Mutating a minibinder against a VOC domain-containing protein

The target is a VOC domain-containing protein with this sequence: MSVLFRVELYAKDIKKSLTFYQDIVGLELFGRNEQCLRFNYDCFSLLVTSEAVLDDDHYFNSRAKSDVKGNGFELIVVVDRLEEVYQRCLDHDLLIEEEVETYPWGMRGFKVADPDGYFIRITSE

The binder starts out as: RPRISPEERERAIRELKEEAARAKSREEFLAIANAFFDYFSSFGNFDKYDFFNLIDRLFEAFQ

A model of the two together, with the target as the first chain:
């Protein structure tokens, strides 16, 4: 299936991003170099790019390097084993922004921030 | 960073396509793609989105 959507996040340290998205959340790395990580799922691609690649005059520089990143959106990741992801978050000393809760329809979820402050909601099916 | 010439770019893309076509597993395909990602990203006139489009097409054909 062709990629239809890309979301690109800018990170201060993509090594920390890799630990978070691959080792903690459990996403499978599709590609990388010294400056960029790529996680592909069907038509969706998540890019995590070092903010250092942006020159001071790049049109996106101030947004990418903002003190508060990701205003007005969050990524929602559905996982098979929510409790395992939650435990890995704790094992890496991540702050749980919202504890696990059960919604009226049975879905469960919690919220963390990635290393750069992007909000990630981890949910069960 | 140095600039890649159009001739070297065409040569390297051809080599990427040939190596990707010989890949026997997802792991082998991704190792090839990442090696070329590293190579192309060393040039100042590299466009990573064009590269990602190419890799995605090659991976689709690989499967």

Every structure and outcome here is a computer prediction, and none comes from a laboratory measurement.

Leu30 in the binder's second helix and Ile55 in its third both rest against the target's Phe30. Would glutamine in place of Leu30, with phenylalanine in place of Ile55, disrupt binding? Yes, predicted binding is disrupted, and the variant cannot be placed reliably on the target. A polar amide may suit the aromatic ring poorly, or the added phenylalanine may crowd it. The starting design remains the reference, meaning the best design so far.

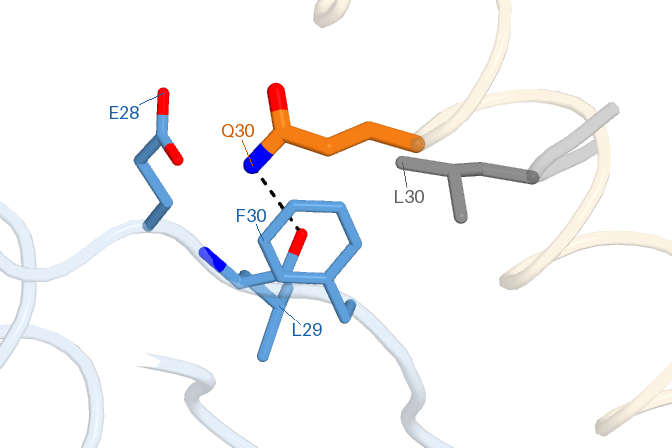
Glutamine in place of binder Leu30 near target Glu28, Leu29 and Phe30, with the old side chain gray, the new one orange and the target's residues blue. Dashes in these pictures mark polar contacts in a single prediction; the discussion ignores those that don't recur across predictions.

Ala35, in the binder's second helix, has no lasting contact with the target. Does lysine in place of Ala35 compromise binding relative to the reference? No, the prediction roughly matches it. The lysine finds no partner either, which probably explains the indifference, and it is not kept.

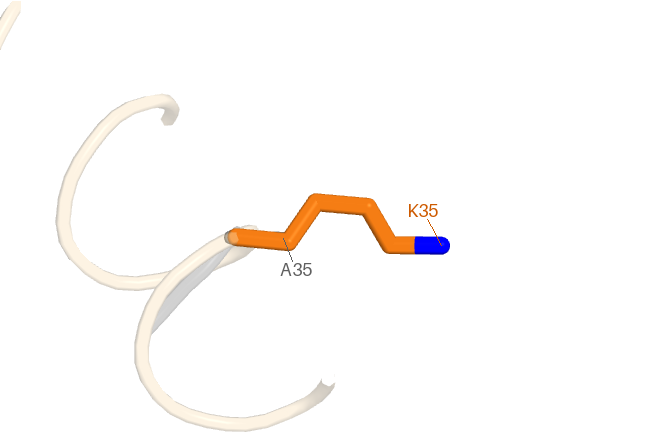
Lysine in place of binder Ala35, with no target residue close enough to show.

Arg14, in the binder's first helix, also sits clear of the target. Does glutamate in place of Arg14 make this a weaker binder? No, computed binding is essentially unchanged. The glutamate stays out of contact too, so the reversed charge seems too remote to matter. The reference stands.

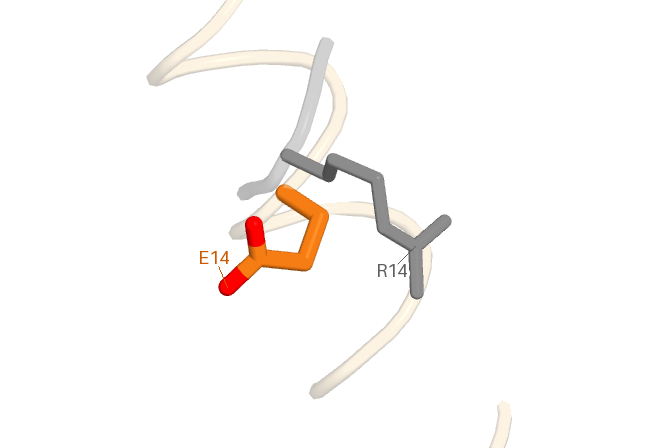
Glutamate in place of binder Arg14, with no target residue within view.

In the binder's third helix, Lys48 forms a salt bridge with target Glu8 and a hydrogen bond with target Thr49, while Phe52 lies against target Arg38 and Leu47. Is a variant with phenylalanine in place of Lys48 and isoleucine in place of Phe52 an improvement or a regression? A large predicted regression, with no dependable binding position. Phenylalanine cannot supply the lysine's charge, and isoleucine lacks a broad, flat ring. Either loss could be responsible, and both mutations are dropped.

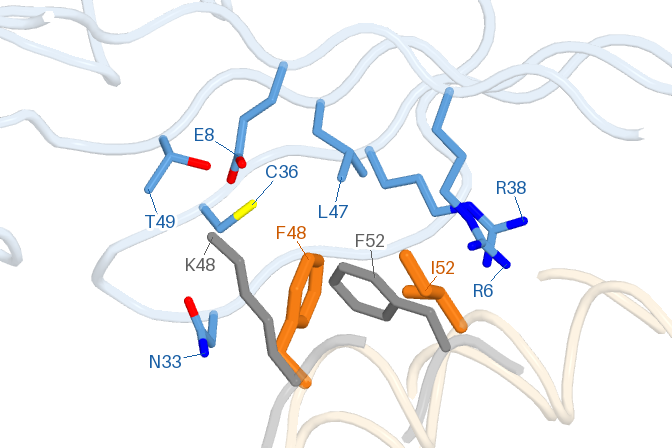
Phenylalanine in place of binder Lys48 and isoleucine in place of Phe52, near target Glu8, Arg38, Leu47 and Thr49.

One turn beyond the binder's Lys48, which holds target Glu8 and Thr49, its Asn53 hydrogen-bonds to target Arg6. True or false: valine in place of Lys48, with arginine in place of Asn53, would cost some binding. True, much of the predicted binding is lost, and the variant's placement is uncertain. Valine cannot form the salt bridge, and the new arginine may be repelled by Arg6. Their effects cannot be separated, and neither is kept.

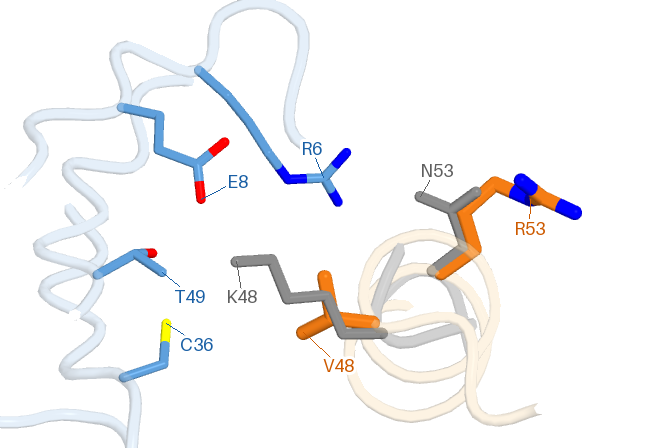
Valine in place of binder Lys48 and arginine in place of Asn53, laid onto the earlier design's pose near target Arg6, Glu8 and Thr49.

Late in the binder's third helix, Glu60 touches target Met1 and hydrogen-bonds to the backbone of target Ser2. Would glutamine in place of Glu60 disrupt binding? No, modelled binding looks undisturbed. Glutamine gives up the Met1 contact but still bonds to Ser2, suggesting that a negative charge is unnecessary here. The reference keeps its glutamate.

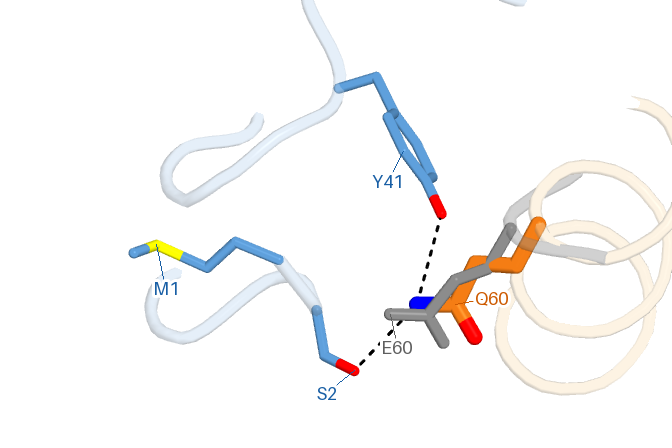
Glutamine in place of binder Glu60, near target Met1, Ser2 and Tyr41.

The binder's Leu30 offers a nonpolar surface to the target's Phe30. Does aspartate in place of Leu30 compromise binding relative to the reference? Yes, the prediction is worse, and no trustworthy arrangement of the pair emerges. A short, charged side chain probably covers the ring badly and is costly to shield from water. This agrees with the earlier glutamine variant, and leucine stays.

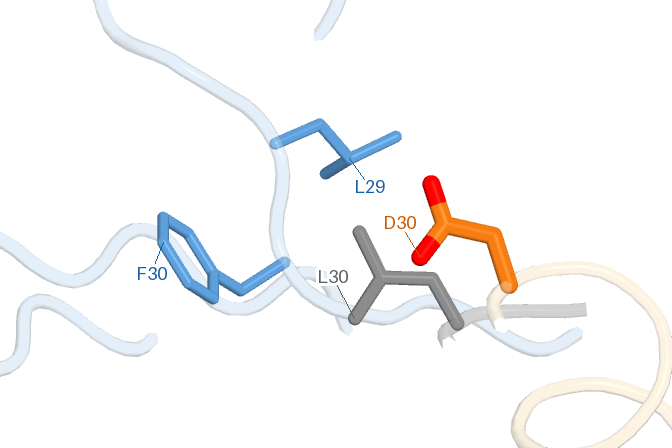
Aspartate in place of binder Leu30, near target Leu29 and Phe30.

The small amide of the binder's Asn53 bonds to target Arg6. Does tryptophan in place of Asn53 make this a weaker binder? Yes, it is predicted to be weaker, and where it sits becomes unclear. The bulky indole has no oxygen to accept the arginine's hydrogen bond and may not fit, so it is discarded.

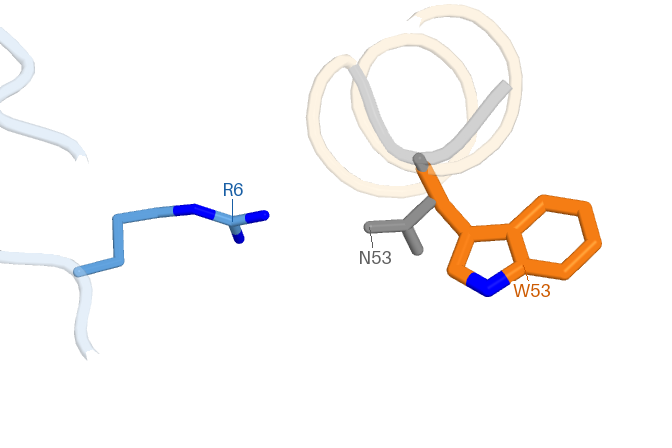
Tryptophan in place of binder Asn53, near target Arg6.

The binder's Ala33, in the second helix, makes no steady contact, while its Phe59, in the third, leans on target Phe30. Is a variant with glutamine in place of Ala33 and tyrosine in place of Phe59 an improvement or a regression? A predicted improvement, and it becomes the reference. Glutamine reaches target Phe30, lying against it and hydrogen-bonding to its backbone, while tyrosine preserves the ring contact. Binder Asn34 loses its touch on target Gly31, and binder Glu60 its bond to the target's Ser2 backbone. The added contacts may outweigh these losses, though this variant alone cannot divide the credit between the mutations.

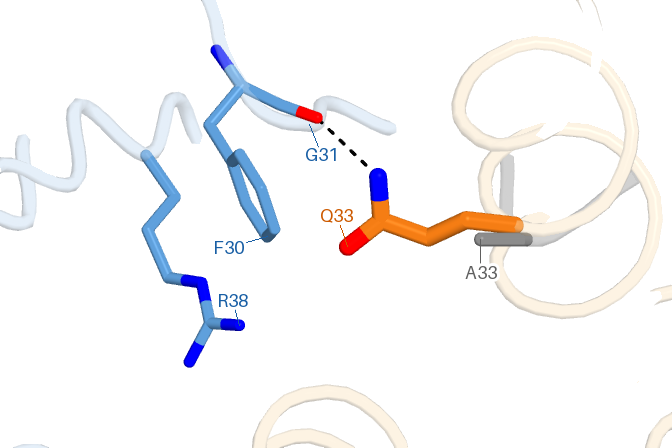
Glutamine in place of binder Ala33, near target Phe30, Gly31 and Arg38.

The binder's Phe52 covers target Arg38 and Leu47. A turn away, its Asp56 forms salt bridges with target Arg6 and Arg38, hydrogen-bonds to Asn40 and touches Val3. True or false: glutamate in place of Phe52, with threonine in place of Asp56, would cost some binding. True, predicted binding falls. The glutamate keeps both of the ring's neighbors and takes over the bonds to Arg38 and Asn40, but threonine only grazes target Leu4 and Asp42. Nearby contacts shift, with binder Phe37 and Phe51 now meeting target Arg38. The relocated acid does not replace the bridge to Arg6, which may explain the decline, as may the missing ring. Neither mutation is kept.

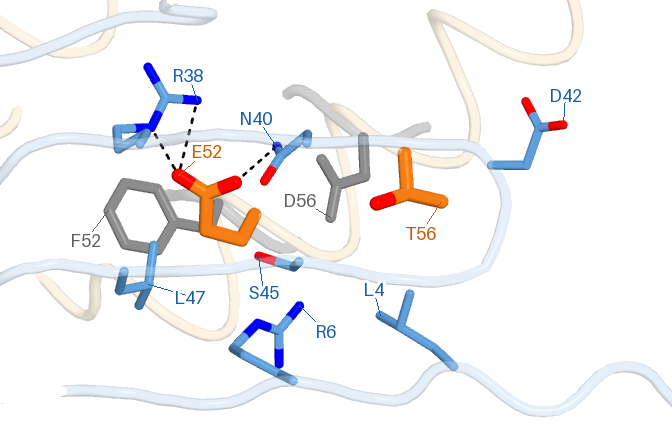
Glutamate in place of binder Phe52 and threonine in place of Asp56, near target Arg6, Arg38, Asn40 and Leu47.

Phe37, in the binder's second helix, spreads over target Arg32, Asn33 and Cys36, and the binder's Lys48 pairs with target Glu8 and Thr49. Would isoleucine in place of Phe37, with arginine in place of Lys48, disrupt binding? Yes, severely, according to the prediction. Isoleucine reaches only Asn33, while arginine keeps the Glu8 bridge and bonds to target Tyr10 instead of Thr49. The shrunken contact at binder position 37 is the likelier cause, and the variant is set aside.

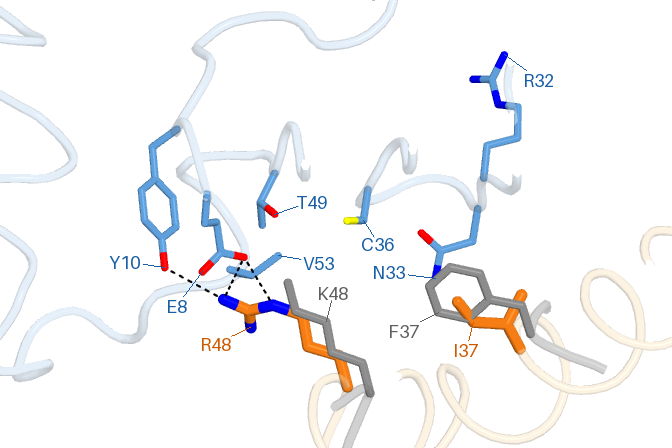
Isoleucine in place of binder Phe37 and arginine in place of Lys48, near target Glu8, Tyr10, Arg32, Asn33 and Cys36.

Does arginine in place of the binder's Lys48, the partner of target Glu8 and Thr49, compromise binding when made alone? No, it about matches the reference in prediction. Again the salt bridge survives and the hydrogen bond moves to target Tyr10. Either positive side chain seems to serve, which points to isoleucine as the trouble in the previous variant. The lysine is retained.

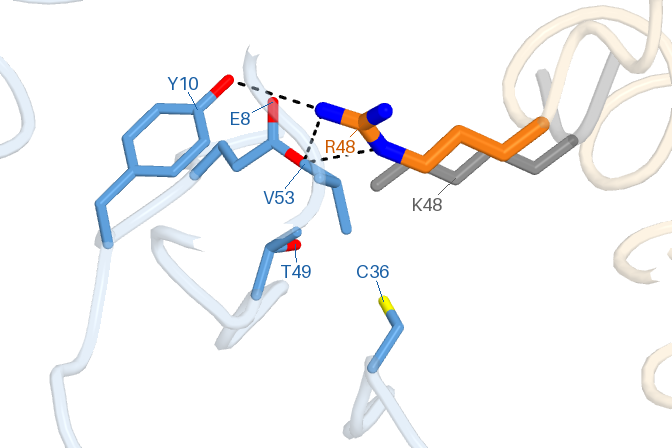
Arginine in place of binder Lys48, near target Glu8, Tyr10 and Thr49.

Phe29, in the binder's second helix, has no consistent contact with the target in this reference. Does isoleucine in place of Phe29 make this a weaker binder? Yes, far weaker in prediction, with no convincing docked position. Direct contacts do not explain this. The ring may support the binder's own fold beside target Phe30, and it stays.

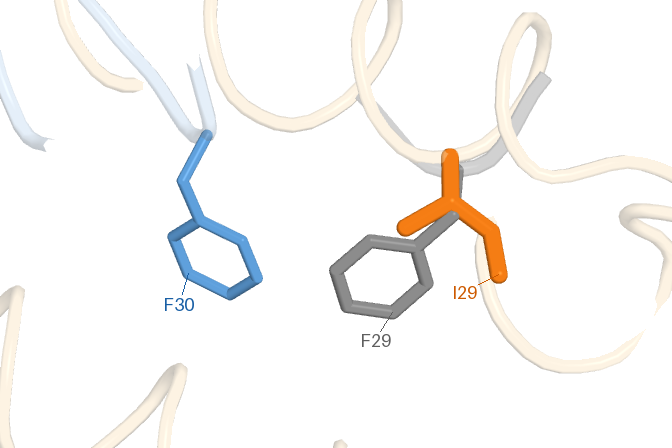
Isoleucine in place of binder Phe29, near target Phe30.

The binder's Asn53 still supplies a hydrogen bond to target Arg6. Is tyrosine in place of Asn53 an improvement or a regression? A computed regression. Despite its hydroxyl, tyrosine makes no stable contact with the target. Taken with the tryptophan and arginine variants, this suggests that the site suits a short, neutral acceptor, and asparagine remains.

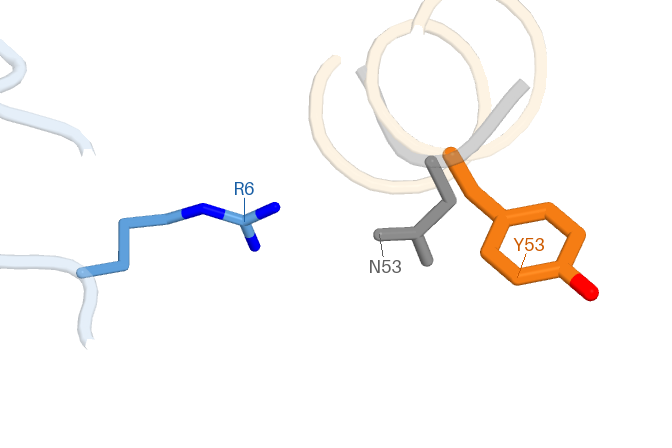
Tyrosine in place of binder Asn53, near target Arg6.

The binder's Leu30 continues to rest on target Phe30. True or false: isoleucine in place of Leu30 would cost some binding. False, it gains predicted binding and enters the reference. Isoleucine touches the same ring, so the contacts alone do not explain the gain. It stays nonpolar, unlike glutamine and aspartate, and its different branching may fit more snugly.

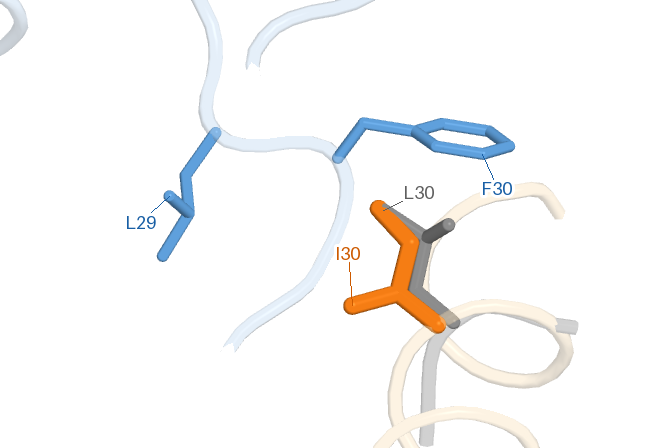
Isoleucine in place of binder Leu30, near target Leu29 and Phe30.

The binder's Gln33 lies against target Phe30, bonds to its backbone and by now also bonds to target Arg38. Would alanine in place of Gln33 disrupt binding? Yes, predicted binding drops sharply. Alanine makes none of these contacts, and binder Asp56 loses its bond to target Asn40, although binder Asn34 regains target Gly31. Since the binder's Tyr59 is still present, this isolates glutamine as a major contributor, probably because it is long enough to link two target residues. Gln33 stays.

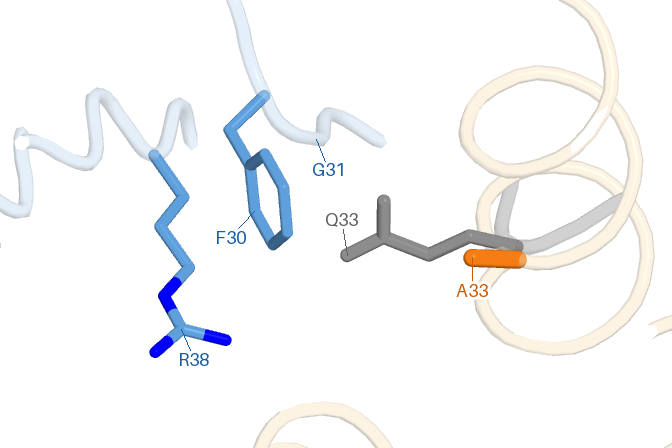
Alanine in place of binder Gln33, near target Phe30, Gly31 and Arg38.

The ring of the binder's Phe37 covers target Arg32, Asn33 and Cys36. Does tryptophan in place of Phe37 compromise binding relative to the reference? No, it is a predicted improvement and is carried forward. The indole keeps those neighbors and adds target Gly31 and Arg38. Binder Gln33 stops pressing on target Phe30, and binder Ser41 loses its bond to target Asn33, but the wider coverage apparently compensates. The isoleucine result likewise suggests that this patch favors a broad ring.

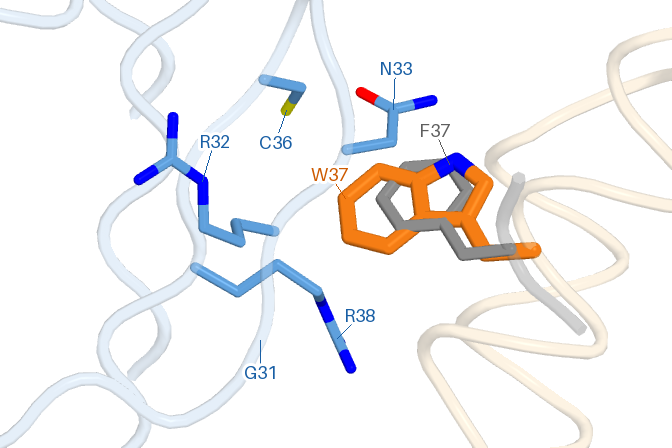
Tryptophan in place of binder Phe37, near target Gly31, Arg32, Asn33, Cys36 and Arg38.

The binder's Asp56 bridges target Arg6 and Arg38, bonds to Asn40 and touches Val3. Does glutamate in place of Asp56 make this a weaker binder? Yes, it is expected to be weaker. Glutamate keeps all these partners, but binder Phe29, which touches target Phe30 in the current reference, loses that contact. The extra carbon may nudge the helices out of position, so aspartate is kept.

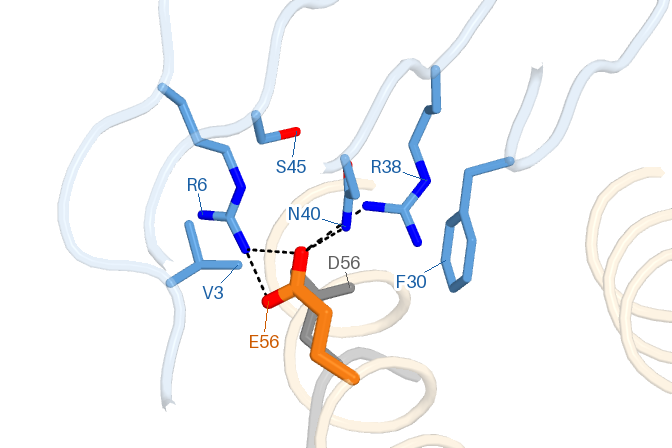
Glutamate in place of binder Asp56, near target Val3, Arg6, Arg38 and Asn40.

The best design overall carries isoleucine in place of Leu30, glutamine in place of Ala33, tryptophan in place of Phe37 and tyrosine in place of Phe59. It has a confidently modelled interface and is predicted to bind far better than the start. Its sequence is: RPRISPEERERAIRELKEEAARAKSREEFIAIQNAFWDYFSSFGNFDKYDFFNLIDRLYEAFQ

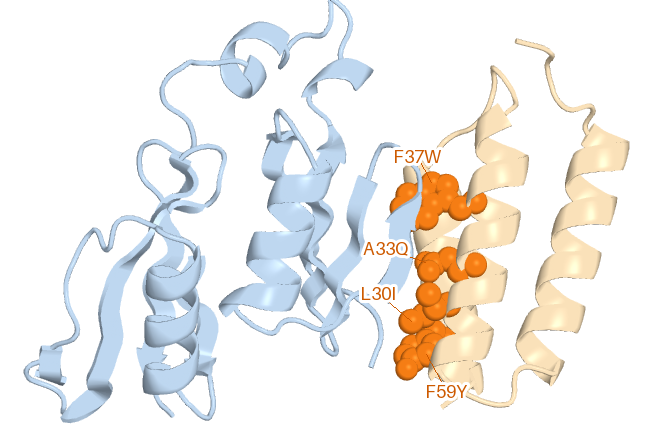
The whole final complex, with the target pale blue, the binder pale orange and the side chains that differ from the start as orange spheres.

What does this target want from a binder? The predictions favor nonpolar cover for the target's Phe30, supplied by binder Phe29, Ile30, Ile55 and Tyr59, although the tyrosine's own benefit is untested. From the binder's second helix they also favor glutamine at 33, bonding to the target's Phe30 backbone and Arg38, and a large aromatic at 37.

On the binder's third helix, they favor lysine or arginine at 48 for target Glu8, asparagine at 53 for target Arg6, and aspartate at 56 between target Arg6 and Arg38. Phe52 looks worth keeping, though it was changed only alongside other residues. Binder positions 14, 35 and 60 tolerate the mutations tried. The predictions argue against polar side chains at binder position 30, isoleucine at 29 or 37, alanine at 33, bulk at 53 and a longer acid at 56.